# Nanobody substitutions against a cupin type-2 domain-containing protein

Target, a cupin type-2 domain-containing protein: MDKANIFGNLAKDLTREQFEPIVSTDGVLVERITSKAHVTPAGQWYDQERSEWVMVMQGAAKLEFETGEMLLLKQGDYVNIDSHVKHRVAWTCEQAETIWLAVHY

Starting nanobody, numbered sequentially along the chain: QVQLVESGGGLVQAGGSLRLSCAASGSTDDFYAMGWYRQAPGKQRELVATIYYNGLTNYADSVKGRFTISRDNAKNTVYLQMNSLKPEDTAVYYCRHDLPELLGYRHYWGQGTQVTVSS

A model of the two together, with the target as the first chain:
């Protein structure tokens, strides 16, 4: 087993959002996601088969749901997005990296 | 758009082996993950194996030790080596390419290749 740190060894090129799978089983995918100013265009939605529990480990982001609800997530905040709940990333911090821990189940 | 072409399916006797190939073409940006799924008659489609860009792999319990997923980065091709085949492995095998995007995924599917294992 190898210890790692969710803040360590971040991708240097953030032209596009970066994803790192950490654990993958039949029922669970654990990922680190690194964002900086990346957004989902307004009017576009994600609708996924798996539920997604996501936490902001560093930085900040806003999520928008099809209902019109907006959630600001700061360091330590988390949300569970049930399968097929439409969502998008409306904003991520422009000044620093936002590091997410995502669990798909 | 990504296009996926599976090959290597066919009829084989129990205990035999097959190697499936899935070639990706078209708009193939950075590779993240590709996987094999299968669907037997009257059953739901199930995951068989996944391989990620960093070498992480995952296998369904029913195929561990018998099947191996691998990738040839130079050819944008993923393989499924299927050994010690059983009649229960009979199914249409589908390749899927997974592209993550902003807390979501886009999935691209191949058309499938039939694998039939006779007793």
């Amino acid at each position: 087993m190898d210890k790692a740190n969710i803040f360590g060894n971040l991708a240097k090129d953030l032209t596009r959002e970066q994803f790192e799978p950490i654990v993958s089983t039949d029922g669970v995918l654990v990922e680190r996601i690194t964002s900086k100013a990346h957004v989902t265009p307004a009017g576009q939605w994600y609708d996924q088969e798996r539920s997604e529990w996501v936490m902001v480990m560093q930085g900040a982001a806003k999520l928008e749901f099809e209902t019109g609800e907006m959630l600001l997530l700061k360091q330590g905040d988390y949300v569970n997005i049930d399968s097929h709940v439409k969502h998008r990333v409306a904003w991520t911090c422009e000044q620093a990296e936002t590091i997410w821990l995502a669990v798909h189940y | 758009q990504v296009q996926l072409v599976e090959s290597g399916g066919g009829l084989v006797q129990a205990g035999g082996s097959l190697r499936l190939s899935c070639a990706a073409s078209g708009s193939t940006d950075d590779f993240y993950a590709m996987g094999w799924y299968r669907q037997a008659p009257g059953k739901q489609r199930e995951l068989v194996a996944t391989i990620y860009y960093n070498g992480l792999t995952n296998y369904a319990d029913s195929v561990k030790g018998r099947f191996t997923i691998s990738r040839d980065n130079a050819k944008n091709t993923v393989y499924l080596q299927m050994n010690s085949l059983k009649p229960e492995d009979t199914a249409v095998y589908y390749c899927r390419h997974d592209l993550p995007e902003l807390l979501g995924y886009r999935h691209y599917w191949g058309q499938g290749t039939q694998v039939t294992v006779s007793s």

All structures and effects on binding are a model's predictions, presumably reasonable but not measured.

## Contacts across the three CDRs

The mutant Y52I/Y59R/Y105E is predicted to diminish binding, and yields no reliable complex. In the starting binder, CDR2 Tyr52 lies against target Pro21, Ser24 and Leu29 and hydrogen-bonds to Ser24, while Tyr59 only grazes target Asp26. CDR3 Tyr105 contacts target Glu31 and His104 and hydrogen-bonds to Glu31. Isoleucine lacks the hydroxyl, and glutamate could repel Glu31, but these effects cannot be separated.

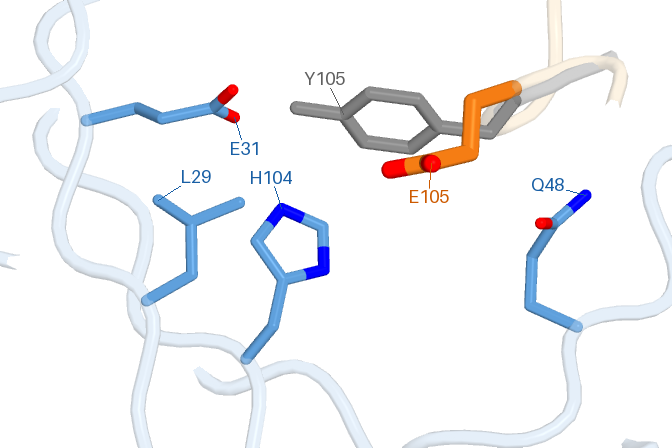
Y105E overlaid on the earlier pose near target Glu31 and His104, with the old side chain gray, the new one orange and target residues blue. In every panel, a dashed line is a polar contact in that particular model; the text goes by what most predictions agree on, which may be fewer bonds.

With L102W in CDR3, the modelled interface deteriorates and the binder's placement becomes uncertain. Leu102 nestles among target Glu17, His38, Val39, Thr40 and Tyr46, a space that may be too tight for an indole ring.

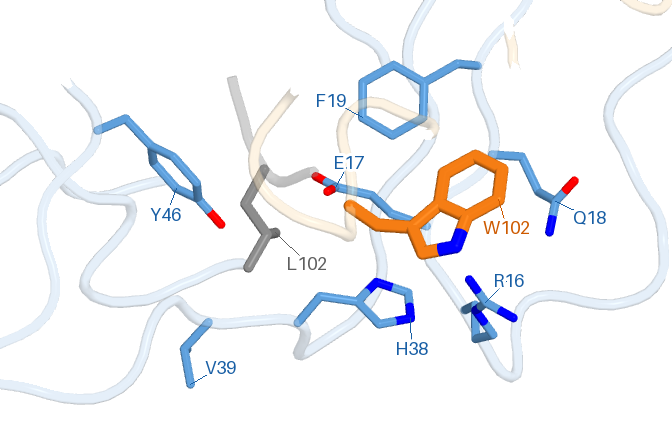
L102W overlaid on the earlier pose near target Glu17, His38, Val39 and Tyr46.

P100A, also in CDR3, is computed to be unfavorable, with no dependable docking. Pro100 rests on target Phe19, and the smaller alanine probably covers that ring less well.

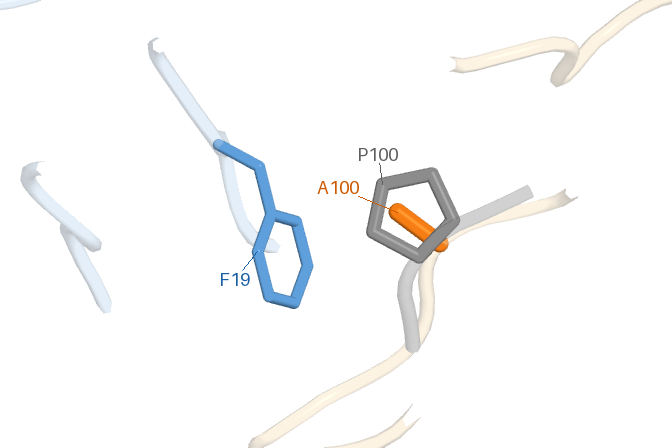
P100A beside target Phe19.

Predicted binding is weaker with Y32W in CDR1, and the model cannot place the binder with confidence. Tyr32 sits against target Phe19 and Pro21 and hydrogen-bonds to Glu31. Tryptophan is also aromatic, but its wider ring and missing hydroxyl may not suit this combination.

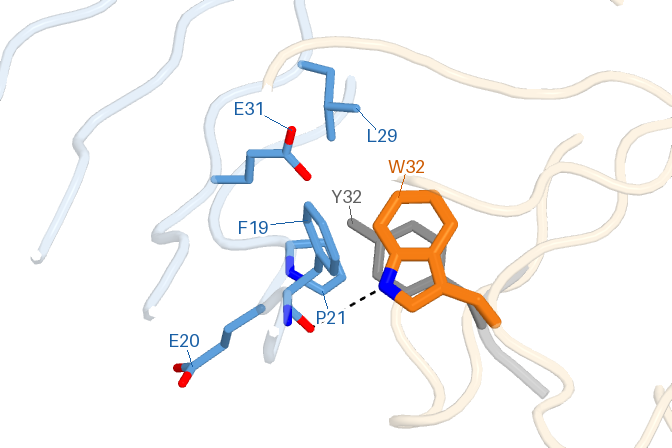
Y32W beside target Phe19, Pro21 and Glu31.

## CDR3 and the target surface around Phe19

L102N/Y105R is predicted to boost binding and becomes the best design so far. Asn102 gives up leucine's packing site, touches target Phe19 and hydrogen-bonds to the Glu17 backbone. Arg105 replaces tyrosine's hydrogen bond to target Glu31 with a salt bridge.

The loop appears to rearrange: binder Pro100 leaves Phe19, Leu103 loses its backbone hydrogen bond to target His87, and Glu101 comes close to the like-charged target Glu31 and Glu52. The salt bridge may help offset these costs, although neither substitution is tested alone.

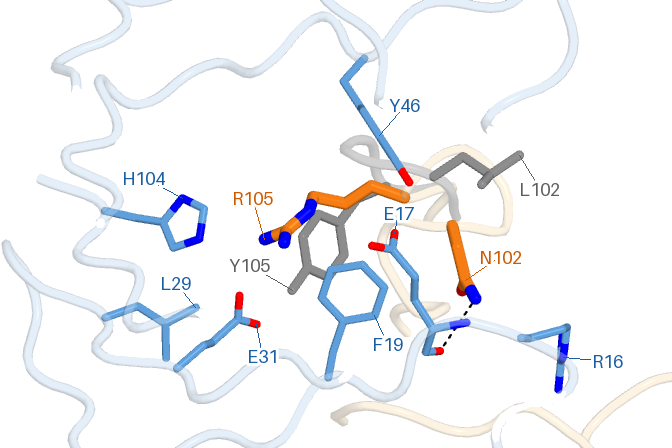
L102N/Y105R near target Glu17, Phe19 and Glu31, with the old binder overlaid on the new pose.

The modelled interface improves again with P100V/N102G/L103Y, which is carried forward. Val100 restores the Phe19 contact that proline had lost, and Tyr103 lies against target Thr40 and Pro41, whereas leucine only brushed Arg16. Gly102 gives up asparagine's contacts and just reaches Arg16. Binder Arg105 also gains Phe19, and Glu101 moves away from target Glu31. Better packing and less repulsion could both contribute.

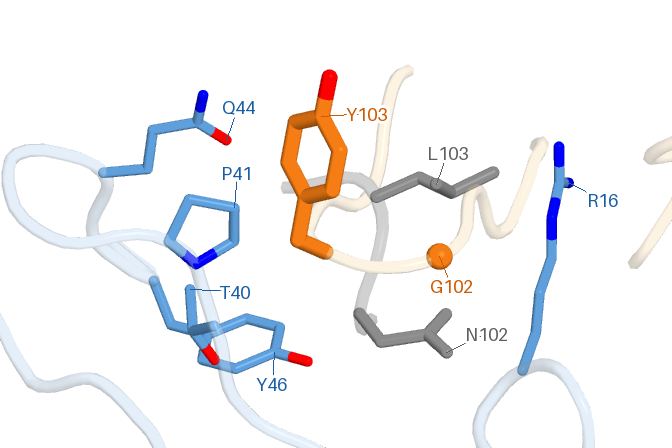
L103Y and N102G near target Arg16, Thr40 and Pro41, with the old binder overlaid on the new pose.

R96P/G102H is computed to be strongly unfavorable and leaves no credible binding mode. Arg96, at the base of CDR3, forms a salt bridge with target Glu49 that proline cannot make. Histidine adds bulk where glycine had almost no contact, and its share of the loss is unknown.

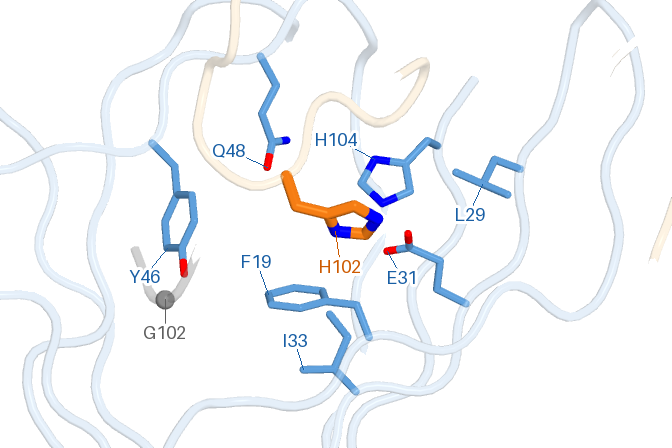
G102H overlaid on the earlier pose near target Phe19, Glu31 and Tyr46.

## CDR2 and the target strand at Pro21

Y53N is predicted to diminish binding. Binder Tyr53 packs against target Pro21 and hydrogen-bonds to the Phe19 backbone, whereas Asn53 keeps no consistent contact. Asparagine can form hydrogen bonds, but it seems too short to do so here and offers no ring to cover the proline.

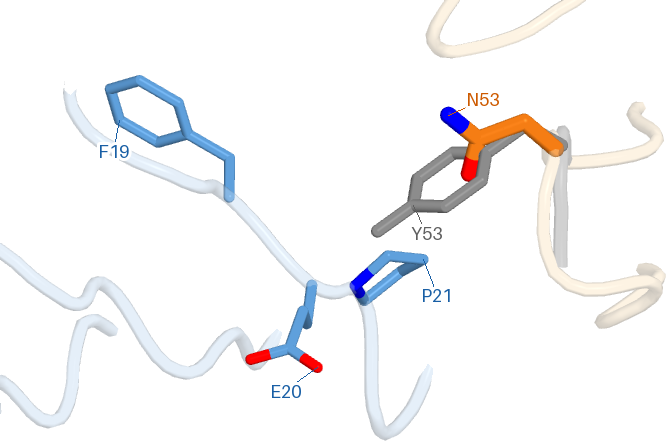
Y53N beside target Phe19, Glu20 and Pro21.

## CDR3 and the target loops at Arg16 and Glu49

Predicted binding is stronger with G102N, which joins Val100, Tyr103 and Arg105 in the best design so far. Asn102 packs against target Arg16, which glycine scarcely reached, and the backbone of binder Val100 gains a hydrogen bond to the same arginine. A modest polar side chain may help settle the loop here. The preceding gain therefore probably came despite the glycine.

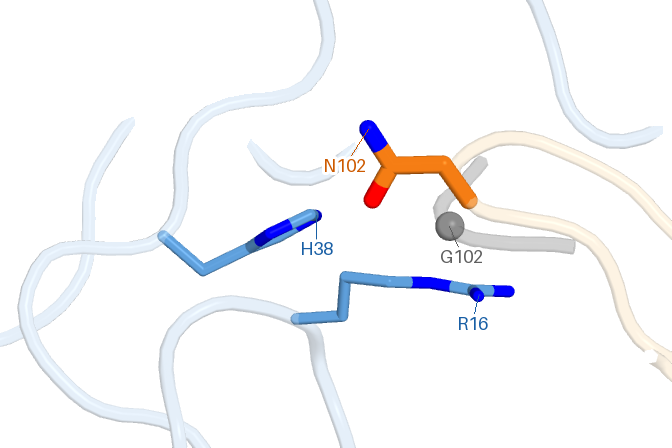
G102N near target Arg16 and His38.

The modelled interface deteriorates with E101D. The backbone of binder Glu101 hydrogen-bonds to target Arg16, but Asp101 hardly meets that residue. Binder Val100 loses its bond to Arg16 too, and Tyr103 trades target His38 and Thr40 for Gln44. Since the charge is unchanged, the shorter side chain probably acts by altering the loop's shape.

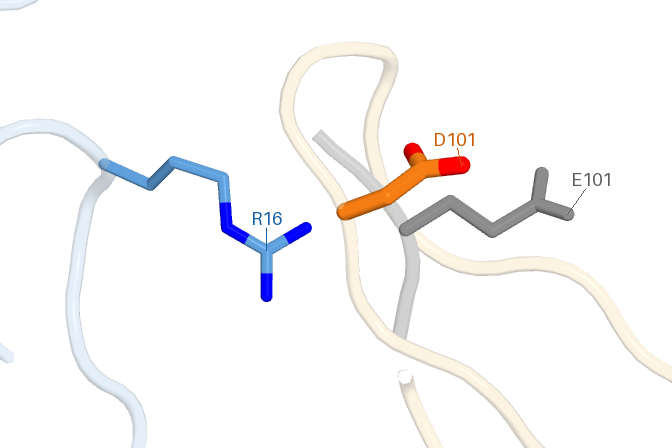
E101D beside target Arg16.

R96P alone is predicted to diminish binding sharply, leaving no reliable complex. It removes the salt bridge to target Glu49, and proline may also distort the backbone entering CDR3. This substitution could be enough to explain the earlier R96P/G102H result.

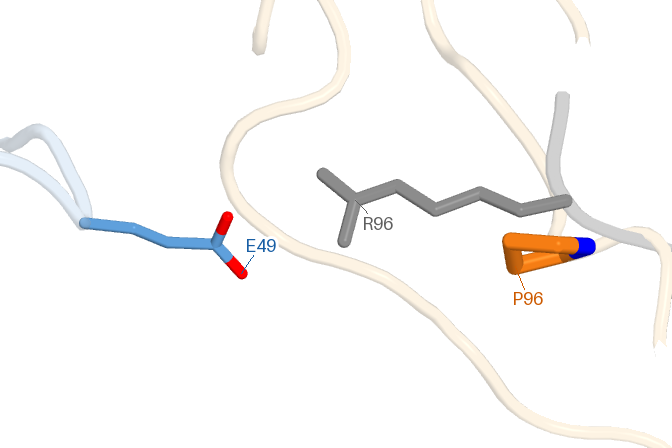
R96P overlaid on the earlier pose beside target Glu49.

## CDR3 together with CDR1

For Y32W/R96N/N102Q, predicted binding is much weaker and the docking is uncertain. The mutant removes the Tyr32 hydroxyl that faces target Glu31, neutralizes the partner of Glu49, and lengthens the side chain resting on Arg16. Y32W was already unfavorable in the starting design, so the loss cannot be assigned to either CDR3 substitution.

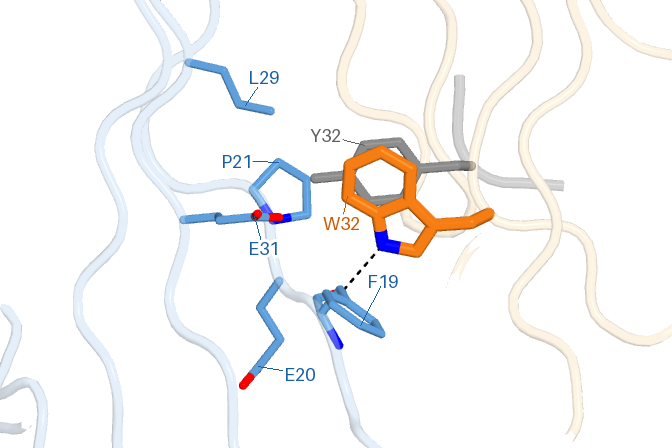
Y32W near target Phe19, Pro21 and Glu31.

N102G/R105Y is computed to be highly unfavorable, again without a trustworthy pose. It removes Asn102 from target Arg16, along with the arginine that covers Phe19 and pairs with Glu31. Glycine alone gives a smaller deficit in this loop, which suggests that Arg105 matters here, even though the starting loop accommodated tyrosine.

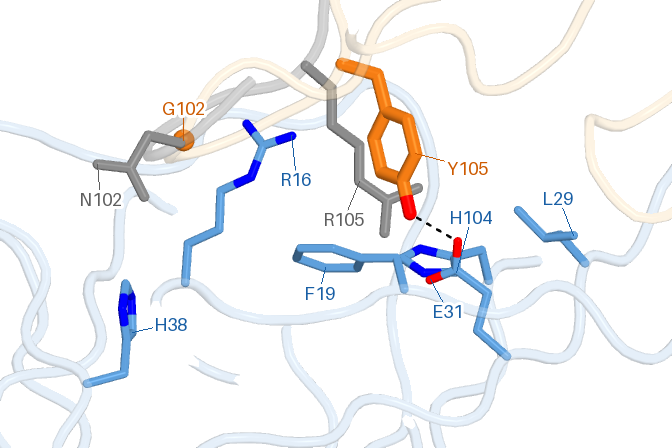
R105Y and N102G near target Arg16, Phe19 and Glu31.

The modelled interface deteriorates markedly with D30Y/Y103L/H107Y. In CDR1, Tyr30 still touches target Arg16 but cannot keep aspartate's salt bridge. Leu103 retains only Pro41 from tyrosine's patch of target His38, Thr40 and Pro41. His107 was marginally in contact with target Glu49, and Tyr107 finds no lasting partner. Binder Leu56 also loses target Ile22. The lost charge pair and reduced packing are both plausible causes.

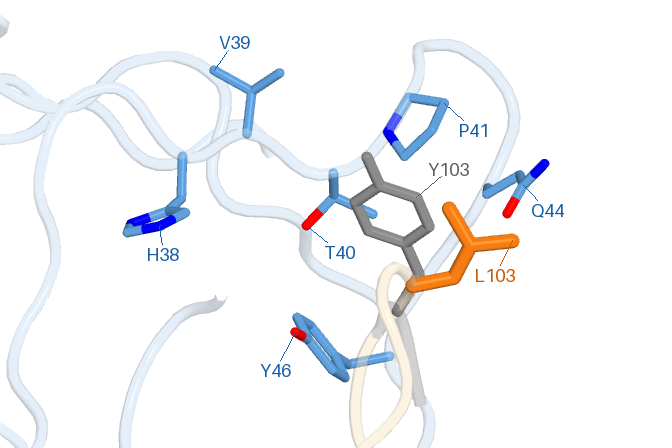
Y103L near target His38, Thr40 and Pro41.

## The edge of CDR2

T57I leaves predicted binding essentially unchanged and is not retained. Neither threonine nor isoleucine makes steady contact with the target, which may explain the tolerance. Binder His107 gains packing and a hydrogen bond with target Glu49, to no evident benefit.

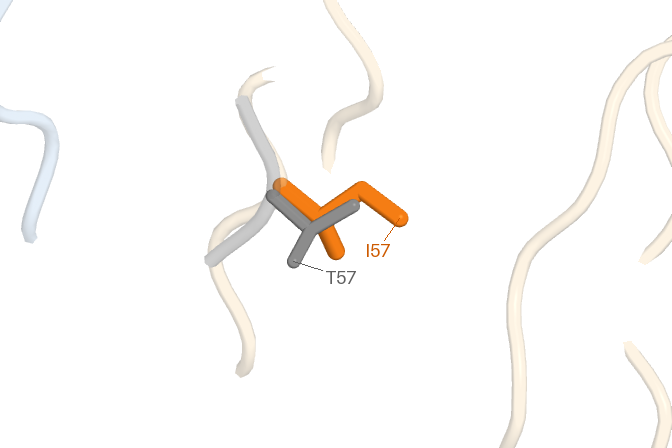
T57I, with no target residue close enough to be drawn.

## CDR3 residues 99 to 103

L99Q/E101D/Y103L is computed to be about neutral and is not carried forward. Neither Leu99 nor Gln99 holds a contact with the target. The backbone hydrogen bond at position 101 switches from target Arg16 to Tyr46, binder Val100 and Asn102 lose Arg16, and Leu103 keeps only Pro41. New hydrogen bonds from binder Arg105 to target Gln48 and His104 may compensate.

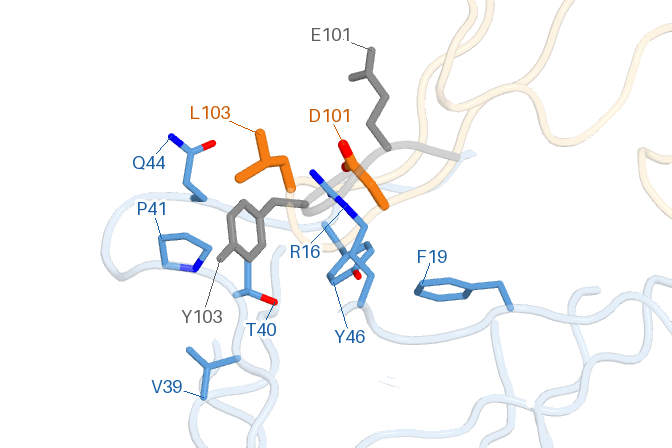
Y103L and E101D near target Arg16, Pro41 and Tyr46.

With E101D/Y103L, predicted binding is far weaker. Asp101 only skims target Arg16 and Tyr46, and binder Val100 loses its bond to Arg16. Leu103 leaves the His38, Thr40 and Pro41 patch and grazes target Gln44 and Trp45. The loss exceeds that of E101D alone, which supports tyrosine at 103. Only L99Q distinguishes the previous mutant from this one, so Gln99 appears to offset the pair indirectly, perhaps through loop shape.

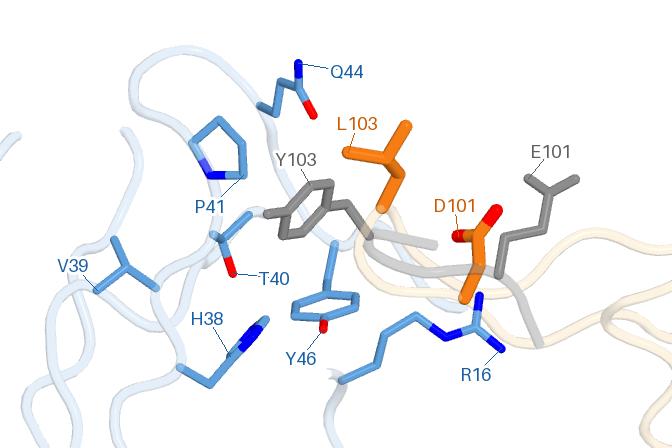
Y103L and E101D near target Arg16, His38, Thr40, Pro41 and Gln44.

## The complete interface

The best design overall carries P100V/L102N/L103Y/Y105R. Its predicted binding is much stronger than that of the starting design, and the model is moderately confident of its interface.

Final design: QVQLVESGGGLVQAGGSLRLSCAASGSTDDFYAMGWYRQAPGKQRELVATIYYNGLTNYADSVKGRFTISRDNAKNTVYLQMNSLKPEDTAVYYCRHDLVENYGRRHYWGQGTQVTVSS

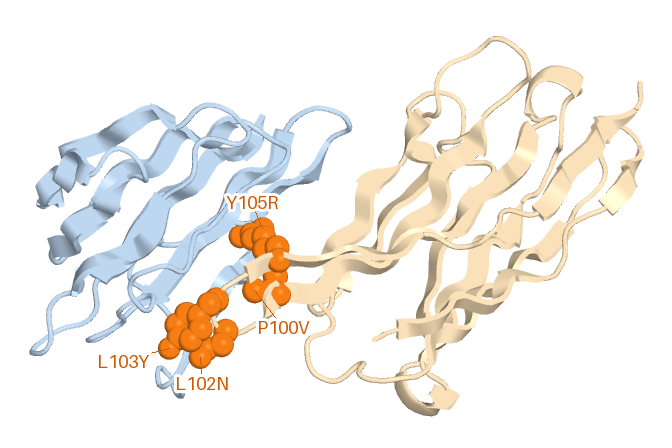
The final complex, with the target pale blue, the binder pale orange and side chains that differ from the start as orange spheres.

On the target strand bearing Phe19 and Pro21, the predictions favor side chains that both pack and hydrogen-bond. Binder Tyr32 and Tyr53 each give weaker predicted binding when replaced alone. Tyr52, Asn54, Leu56 and Asn58 extend the contact along target residues 21 to 25, although their individual contributions are untested.

Around this core, the predictions favor complementary charges: binder Arg105 against target Glu31, Arg96 against Glu49 and, less certainly, Asp30 against Arg16. In CDR3, they favor a compact hydrophobic residue such as Val100 on target Phe19, Glu101 and Asn102 beside Arg16, and the broad ring of Tyr103 over His38, Thr40 and Pro41.

The substitutions to avoid, on these predictions, are proline at binder position 96, tryptophan at 32, asparagine at 53 and, in the starting loop, alanine at 100 or tryptophan at 102. Shortening Glu101 is also disfavored, especially alongside Y103L, unless another change in the loop compensates.